The target, annotated as a transmembrane protein and possibly shown as just one domain, has this sequence: MPASASDVLDFWFAEAHAAHWFAASADFDGQIRAQFGGAVEDAANGRLDGWTATPSGWLALLILLDQFPRNLYRHDPRAWATDPAAQRVALSGLSRGDDRQLPAIRRVFAYLPLEHAENPALQRRSVELFEALRVEAPPGEVARFDNFLDYARGHRDVIERFGRFPHRNAVLGRASTADEMDYLARPGAGF

The starting binder is a nanobody, numbered sequentially rather than by an antibody scheme: QVQLQESGGGLVQAGGSLRLSCAASGIIDNVLAMAWYRQTPGKQRERIAIIIGGGKTNYVDSVKGRFTISRDDAKNTMYLQMNSLIPEDTAVYYCNLNTFSRYFGKSFWGRGTQVTVSS

The site spans several target helices and loops. The binder's CDR3 lies across target residues W21, F22, Q67, N71, H116 and Y151 and reaches the C-terminal tail, R186 to F191. CDR2 and framework residue R47 meet the target helix bearing M181, D182 and A185, while CDR1 touches the target's H75, H167 and L184.

Every structure and outcome here is a prediction, untested by experiment. Each mutant is built on the best design so far, called the reference, and compared with it.

## Mutant 1: one change per CDR

What happens when L32M, G53S and Y103T arrive together? The calculation strongly disfavors them, and no reliable complex emerges. In the reference, L32 rests against the target's H167 and L184, G53 grazes its A170, and Y103 contacts its F22 and H116 while hydrogen bonding to Q67. Threonine has much less reach than tyrosine, but any of the three substitutions could be responsible.

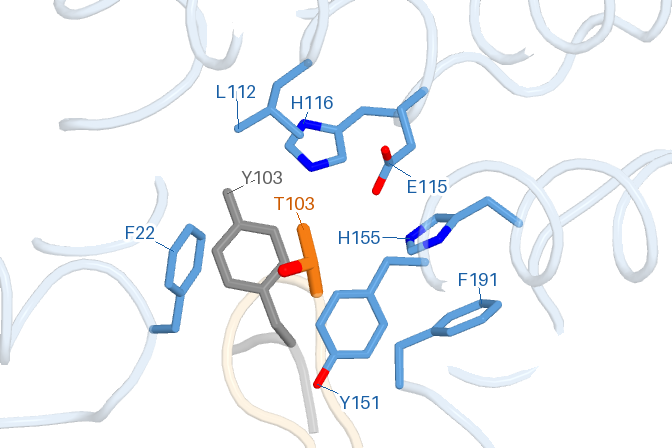
Y103T near target F22, H116 and Y151, with the old side chain gray, the new one orange and target residues blue. Each close-up shows one of several predicted models, with close polar atoms joined by dashes; the discussion ignores those that don't recur across predictions.

## Mutant 2: reversing a charge

How does R102E in CDR3 fare? It scores far below the reference, with no dependable pose. R102 sits near the target's positive R74, so an acid might seem attractive. But arginine also hydrogen bonds to the target's Q67 and N71 side chains and its W21 and Q67 backbone. Glutamate is shorter and cannot donate such bonds, which probably outweighs any relief of repulsion.

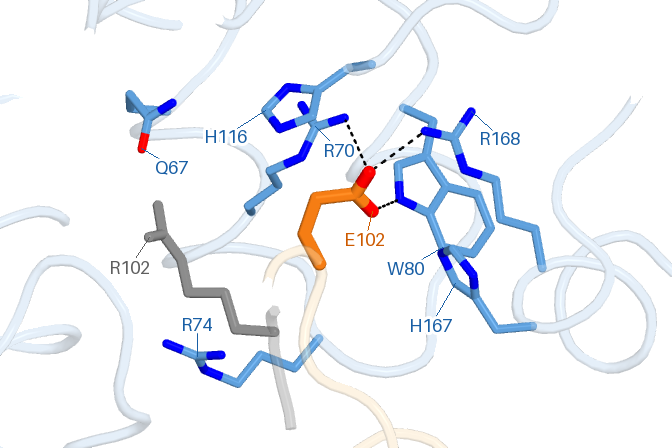
R102E with target Q67, R70 and R74.

## Mutant 3: two leucines

What about I52L in CDR2 with N98L in CDR3? The pair is predicted to be severely damaging, leaving the binder's placement uncertain. I52 leans on the target's M181, and N98 hydrogen bonds to its backbone at L184, A185 and R186. Leucine has about the size of asparagine but no polar group, making N98L the likelier culprit, though it is not tested alone.

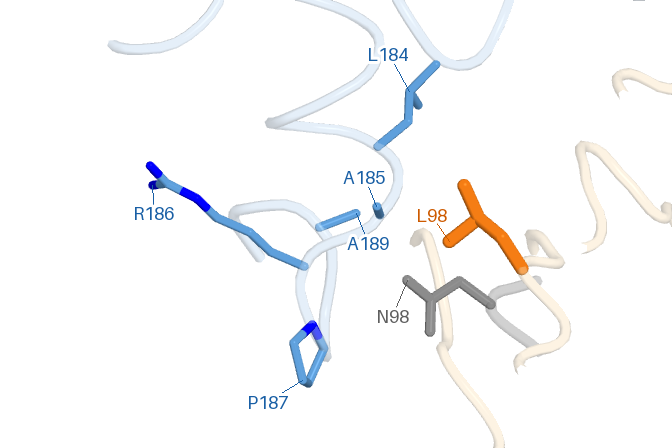
N98L beside target L184, A185 and R186.

## Mutant 4: an acid and two isoleucines

Where do D29E, F104I and S107I leave the design? Far below the reference, without a credible complex. D29 in CDR1 only brushes the target's H75. In CDR3, F104 lies against the target's F22 and Y151, and S107 against its P187. Losing a flat ring between aromatic partners, or crowding the proline, could explain the result.

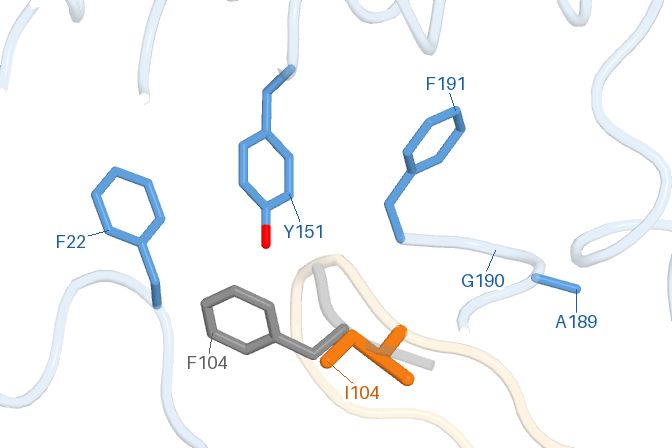
F104I with target F22, Y151 and F191.

## Mutant 5: a ring and a glycine

Does the calculation favor L32F in CDR1 with S101G in CDR3? It heavily disfavors them and finds no convincing pose. Phenylalanine may be too bulky where L32 meets the target's H167 and L184. S101 has only glancing contact with the target's F22 and A24, but glycine could loosen the loop. The two effects cannot be separated.

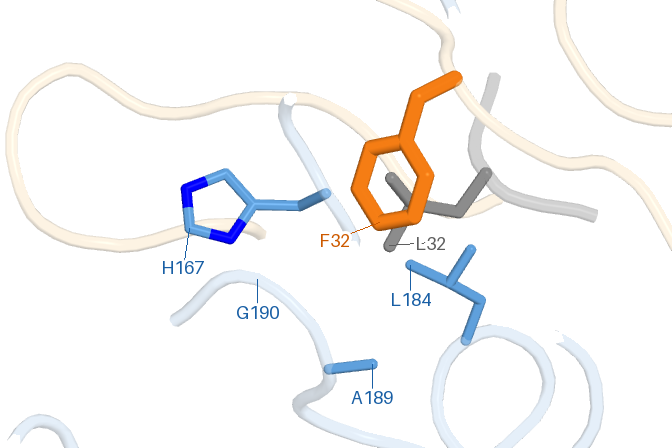
L32F near target H167, L184 and A189.

## Mutant 6: neighbors in CDR3

What follows from R102G with Y103L? The mutant scores far below the reference and cannot be placed reliably. Glycine removes the side chain that bonds around the target's W21, Q67 and N71, and leucine lacks the hydroxyl that Y103 offers Q67. Stripping this polar patch of its partners is a plausible cause.

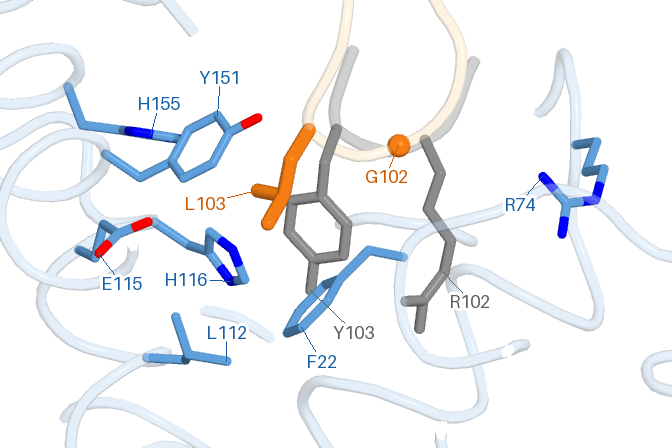
Y103L and R102G, laid onto the earlier pose, with target F22, R74 and H116.

## Mutant 7: from ring to acid

How does F100E in CDR3 compare? It is favored by the calculation and becomes the reference. F100 lies against the target's H167 and F191, whereas E100 contacts its G190. Meanwhile the binder's S101 gains a hydrogen bond to the target's A24 backbone, and Y103 gains contact with its Y151. The benefit may come from the loop resettling, since glutamate's own contact explains little.

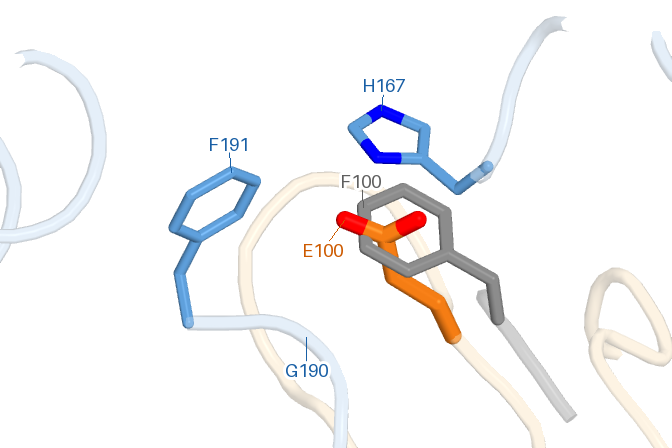
F100E with target H167, G190 and F191.

## Mutant 8: two close relatives

What do N58D in CDR2 and F104Y in CDR3 do? They score below the reference. Position 58 touches the target's M181 either way, but Y104 only skims its N147 and Y151, where F104 sits firmly against F22 and Y151. The binder also loses the S101 hydrogen bond to target A24, one from Y103 to target H116, and A33's contact with target A185. The added hydroxyl may unseat the ring, although N58D could contribute.

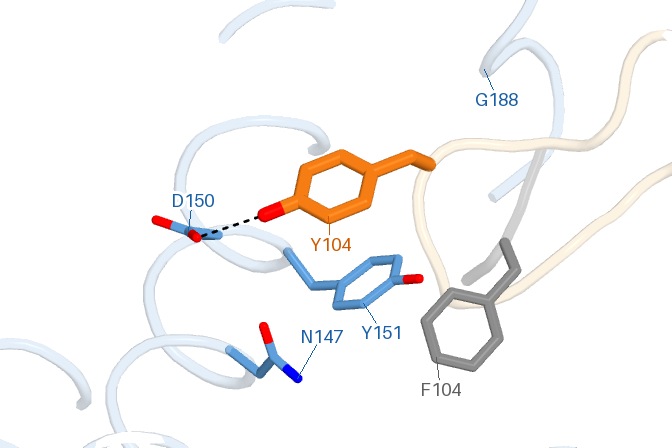
F104Y near target N147, D150 and Y151, with the old binder laid onto the new pose.

## Mutant 9: three CDR3 positions

Can CDR3 take N98W, R102Q and S107F? The combination is predicted to be highly damaging, and no trustworthy pose results. Large rings replace the small residues facing the target's L184 to P187, removing the amide that bonds to the backbone there. Glutamine can still donate hydrogen bonds near the target's Q67, but lacks arginine's length and charge. Each change is a reasonable suspect.

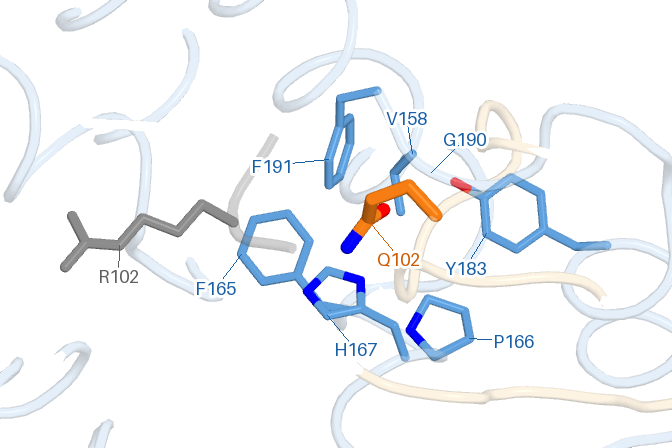
R102Q, laid onto the earlier pose, with target H167, Y183 and F191.

## Mutant 10: two new charges

What is the effect of I52K with N98D? The calculation strongly disfavors the pair, and the binder adopts a different pose. I52's contacts with the target's M181 and L184 vanish, as do N98's backbone hydrogen bonds. K52 and D98 merely graze the target's D150 and A143, respectively. Lysine presumably suits the nonpolar patch poorly, and aspartate cannot donate to backbone carbonyls.

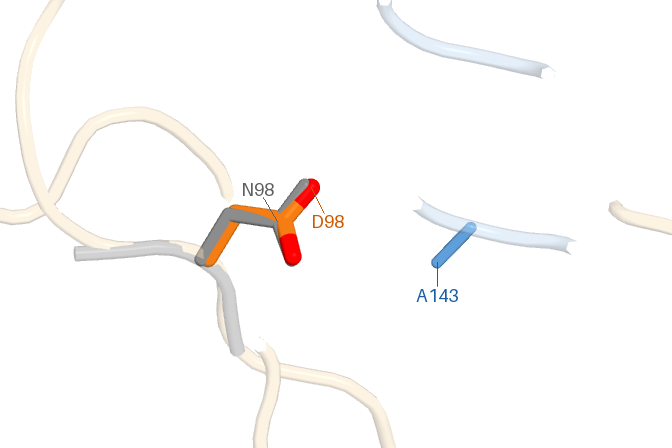
N98D near target A143, with the old binder laid onto the new pose.

## Mutant 11: positions 58, 98 and 102

How do N58E, N98L and R102G perform together? They score far below the reference, with no well-defined complex. N58E puts a charge beside the target's M181. The other substitutions remove hydrogen-bonding side chains at two separate parts of the site, around the target's A185 and Q67, which seems the more serious loss.

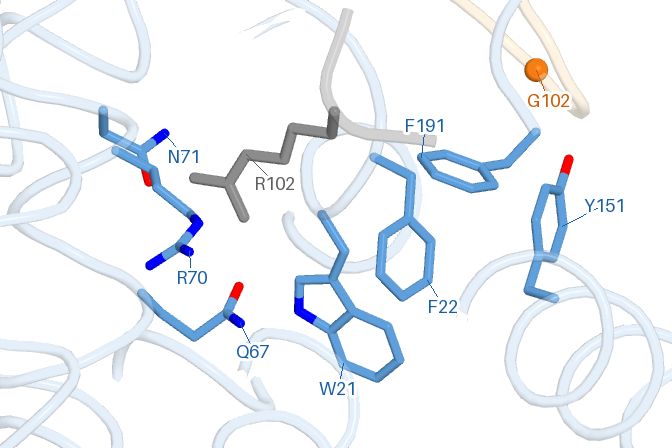
R102G, laid onto the earlier pose, with target W21, Q67 and N71.

## Mutant 12: CDR2 and CDR3 together

What comes of I50Y, G54D and Y103N? They are predicted to be advantageous, and all three join E100 in the new reference. Where I50 touches the target's A185, Y50 spreads over M181, D182 and A185 and hydrogen bonds to both the side chain and backbone of D182. The binder's R47 gains a bond to the A185 backbone, while A33 loses contact with target L184.

D54 lies only loosely near the target's A170, R174 and S176. N103 gives up tyrosine's contacts with the target's F22, H116, Y151 and H155 but forms a backbone-to-backbone hydrogen bond with F191. Y50 looks like the main contributor, though it is not isolated.

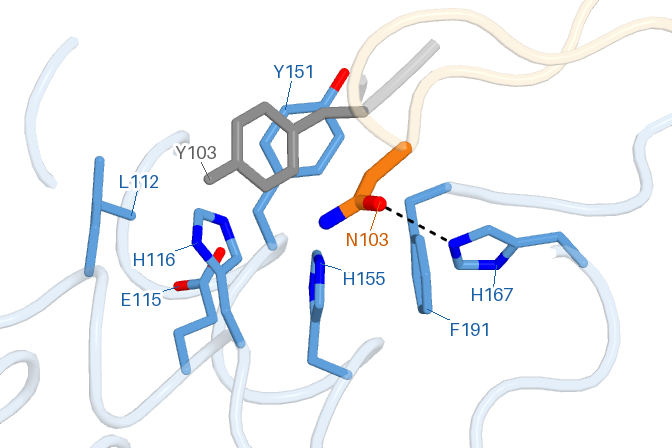
Y103N with target H116, Y151, H155 and F191.

## Mutant 13: lysine and serine

Is Y50K with R102S an improvement? It is sharply disfavored, and the calculation settles on no pose. Lysine might pair with the target's D182, but the binder's R47 already does, and lysine lacks the ring that covers M181 and A185. Serine is probably too short to span the target's W21 and Q67 as R102 does.

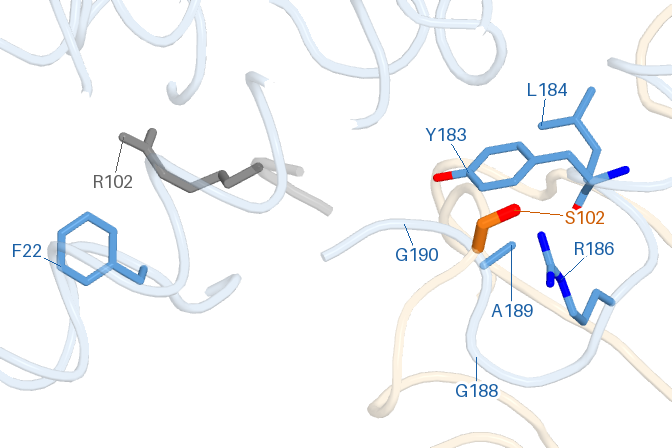
R102S, laid onto the earlier pose, with target F22, Y183 and L184.

## Mutant 14: three modest changes

What if Y50I is combined with D54N and S107T? The mutant falls far below the reference and has no reliable pose. Isoleucine cannot hydrogen bond to the target's D182, D54N removes a charge near its R174, and S107T adds a branch beside its P187. Earlier references dock with I50, so its return alone is an incomplete explanation. The other substitutions, or N103 in the background, may matter.

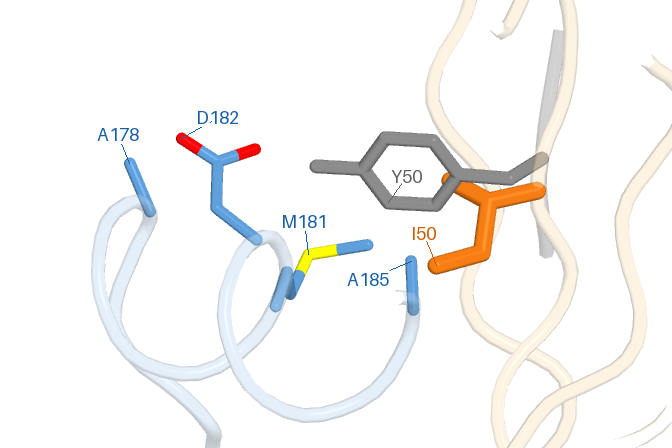
Y50I with target M181, D182 and A185.

## Mutant 15: an aromatic at 102

How does R102Y fare by itself? It scores below the reference. Y102 fits against the target's W21, F22, Q67 and R70 and keeps a hydrogen bond to Q67, but the bond to the W21 backbone disappears. Tyrosine apparently fills the space without fully replacing a flexible, positively charged donor.

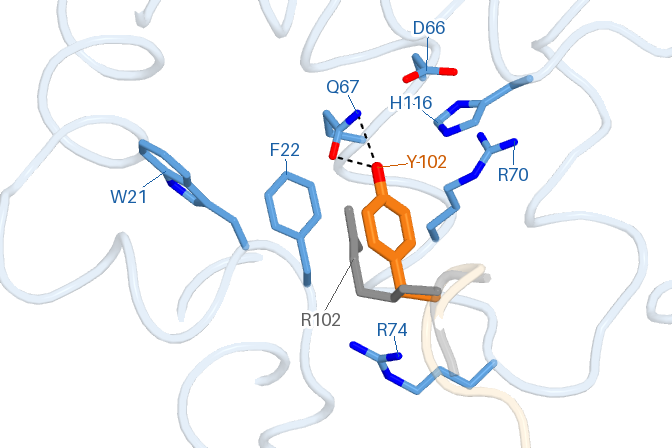
R102Y with target W21, F22, Q67 and R70.

## Mutant 16: a little more bulk

Does CDR1 benefit from A33V? The calculation disfavors it. V33 reaches the target's L184 as well as A185, and the binder's I28, N30 and R102 gain contacts with target A24, H75 and R70, respectively. However, the salt bridge between binder R47 and target D182 is lost. The extra bulk may shift the binder enough to break a pairing worth more than these gains.

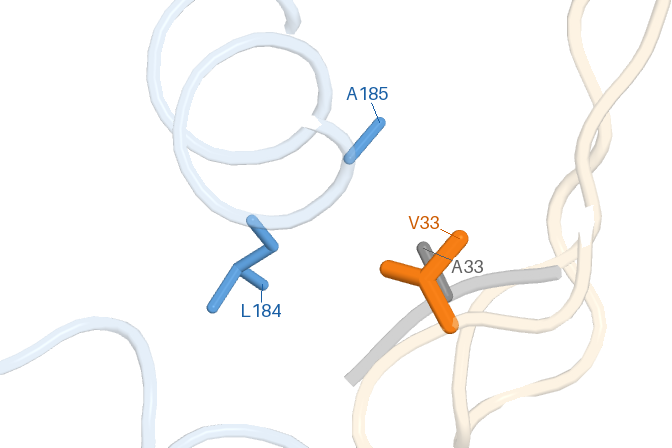
A33V beside target L184 and A185.

## Mutant 17: leucine, proline and glutamate

What should we expect from Y50L, I52P and S101E? They are predicted to be very damaging, with no credible placement. Leucine cannot keep Y50's hydrogen bonds to the target's D182, and proline may distort CDR2 where I52 meets its M181 and L184. S101E adds charge at a marginal contact with the target's A24 and R74. No single cause is established.

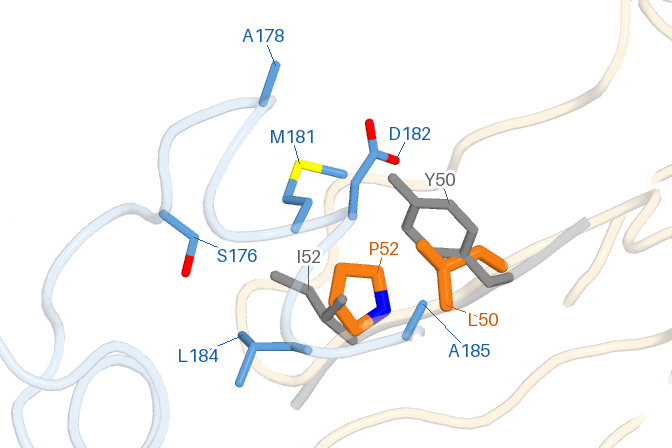
Y50L and I52P, laid onto the earlier pose, with target M181, D182, L184 and A185.

## Mutant 18: positions 100 and 102

What happens with E100F and R102K? The pair scores above the reference and replaces it. F100 contacts the target's H167, as E100 does, and adds G190. K102 keeps hydrogen bonds to the target's W21 backbone and Q67, adds one to N71, rests against R70 and no longer lies close to the positive R74. Elsewhere, N30 hydrogen bonds to target H75, N103 meets target F22, and G105 forms a backbone bond with target G190.

Lysine may preserve the donor role with less repulsion, but neither substitution is isolated. Since F100E is favored in mutant 7, the preference at 100 may depend on its neighbors.

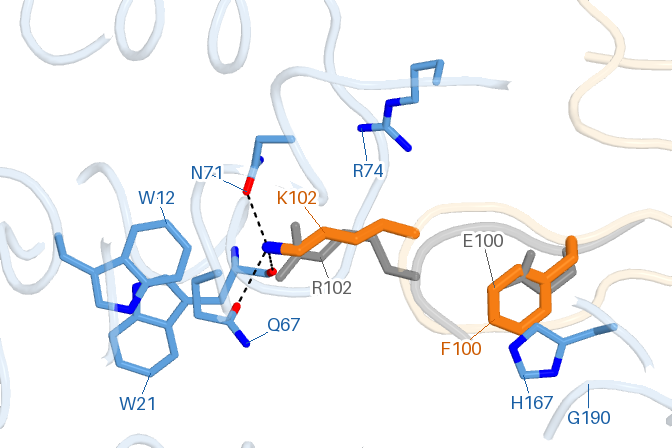
R102K and E100F with target W21, Q67, N71, H167 and G190.

## What the target wants

The best design overall is mutant 18, which carries I50Y, G54D, R102K and Y103N and scores far above the start, with a confidently predicted interface: QVQLQESGGGLVQAGGSLRLSCAASGIIDNVLAMAWYRQTPGKQRERIAYIIGDGKTNYVDSVKGRFTISRDDAKNTMYLQMNSLIPEDTAVYYCNLNTFSKNFGKSFWGRGTQVTVSS

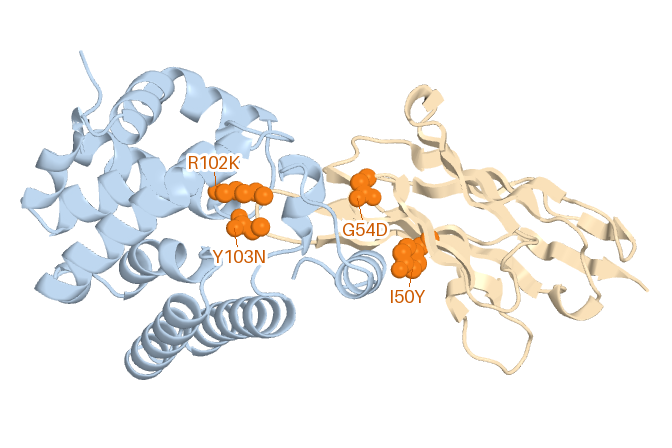
The final complex, with the target pale blue, the binder pale orange and side chains that differ from the start as orange spheres.

The predictions favor a long, positively charged hydrogen-bond donor at binder position 102, facing the target's W21, Q67 and N71. Lysine and arginine both serve, while tyrosine scores lower and glutamate far lower.

Along the target's M181 to R186, they favor tyrosine at 50 bonding to D182, the R47 salt bridge beside it, and a small alanine at 33. Nonpolar I52 and the backbone-bonding amide of N98 are worth keeping, as are L32 against the target's H167 and L184, F104 against its F22 and Y151, and small S107 against its P187. The evidence for these five comes only from combined substitutions.

Positions 100 and 103 appear more adaptable, with glutamate or phenylalanine at 100 and tyrosine or asparagine at 103 each occurring in favored mutants. The calculations argue against removing donors at 98 or 102, adding bulk at 33, and trading specific polar bonds for more surface contact.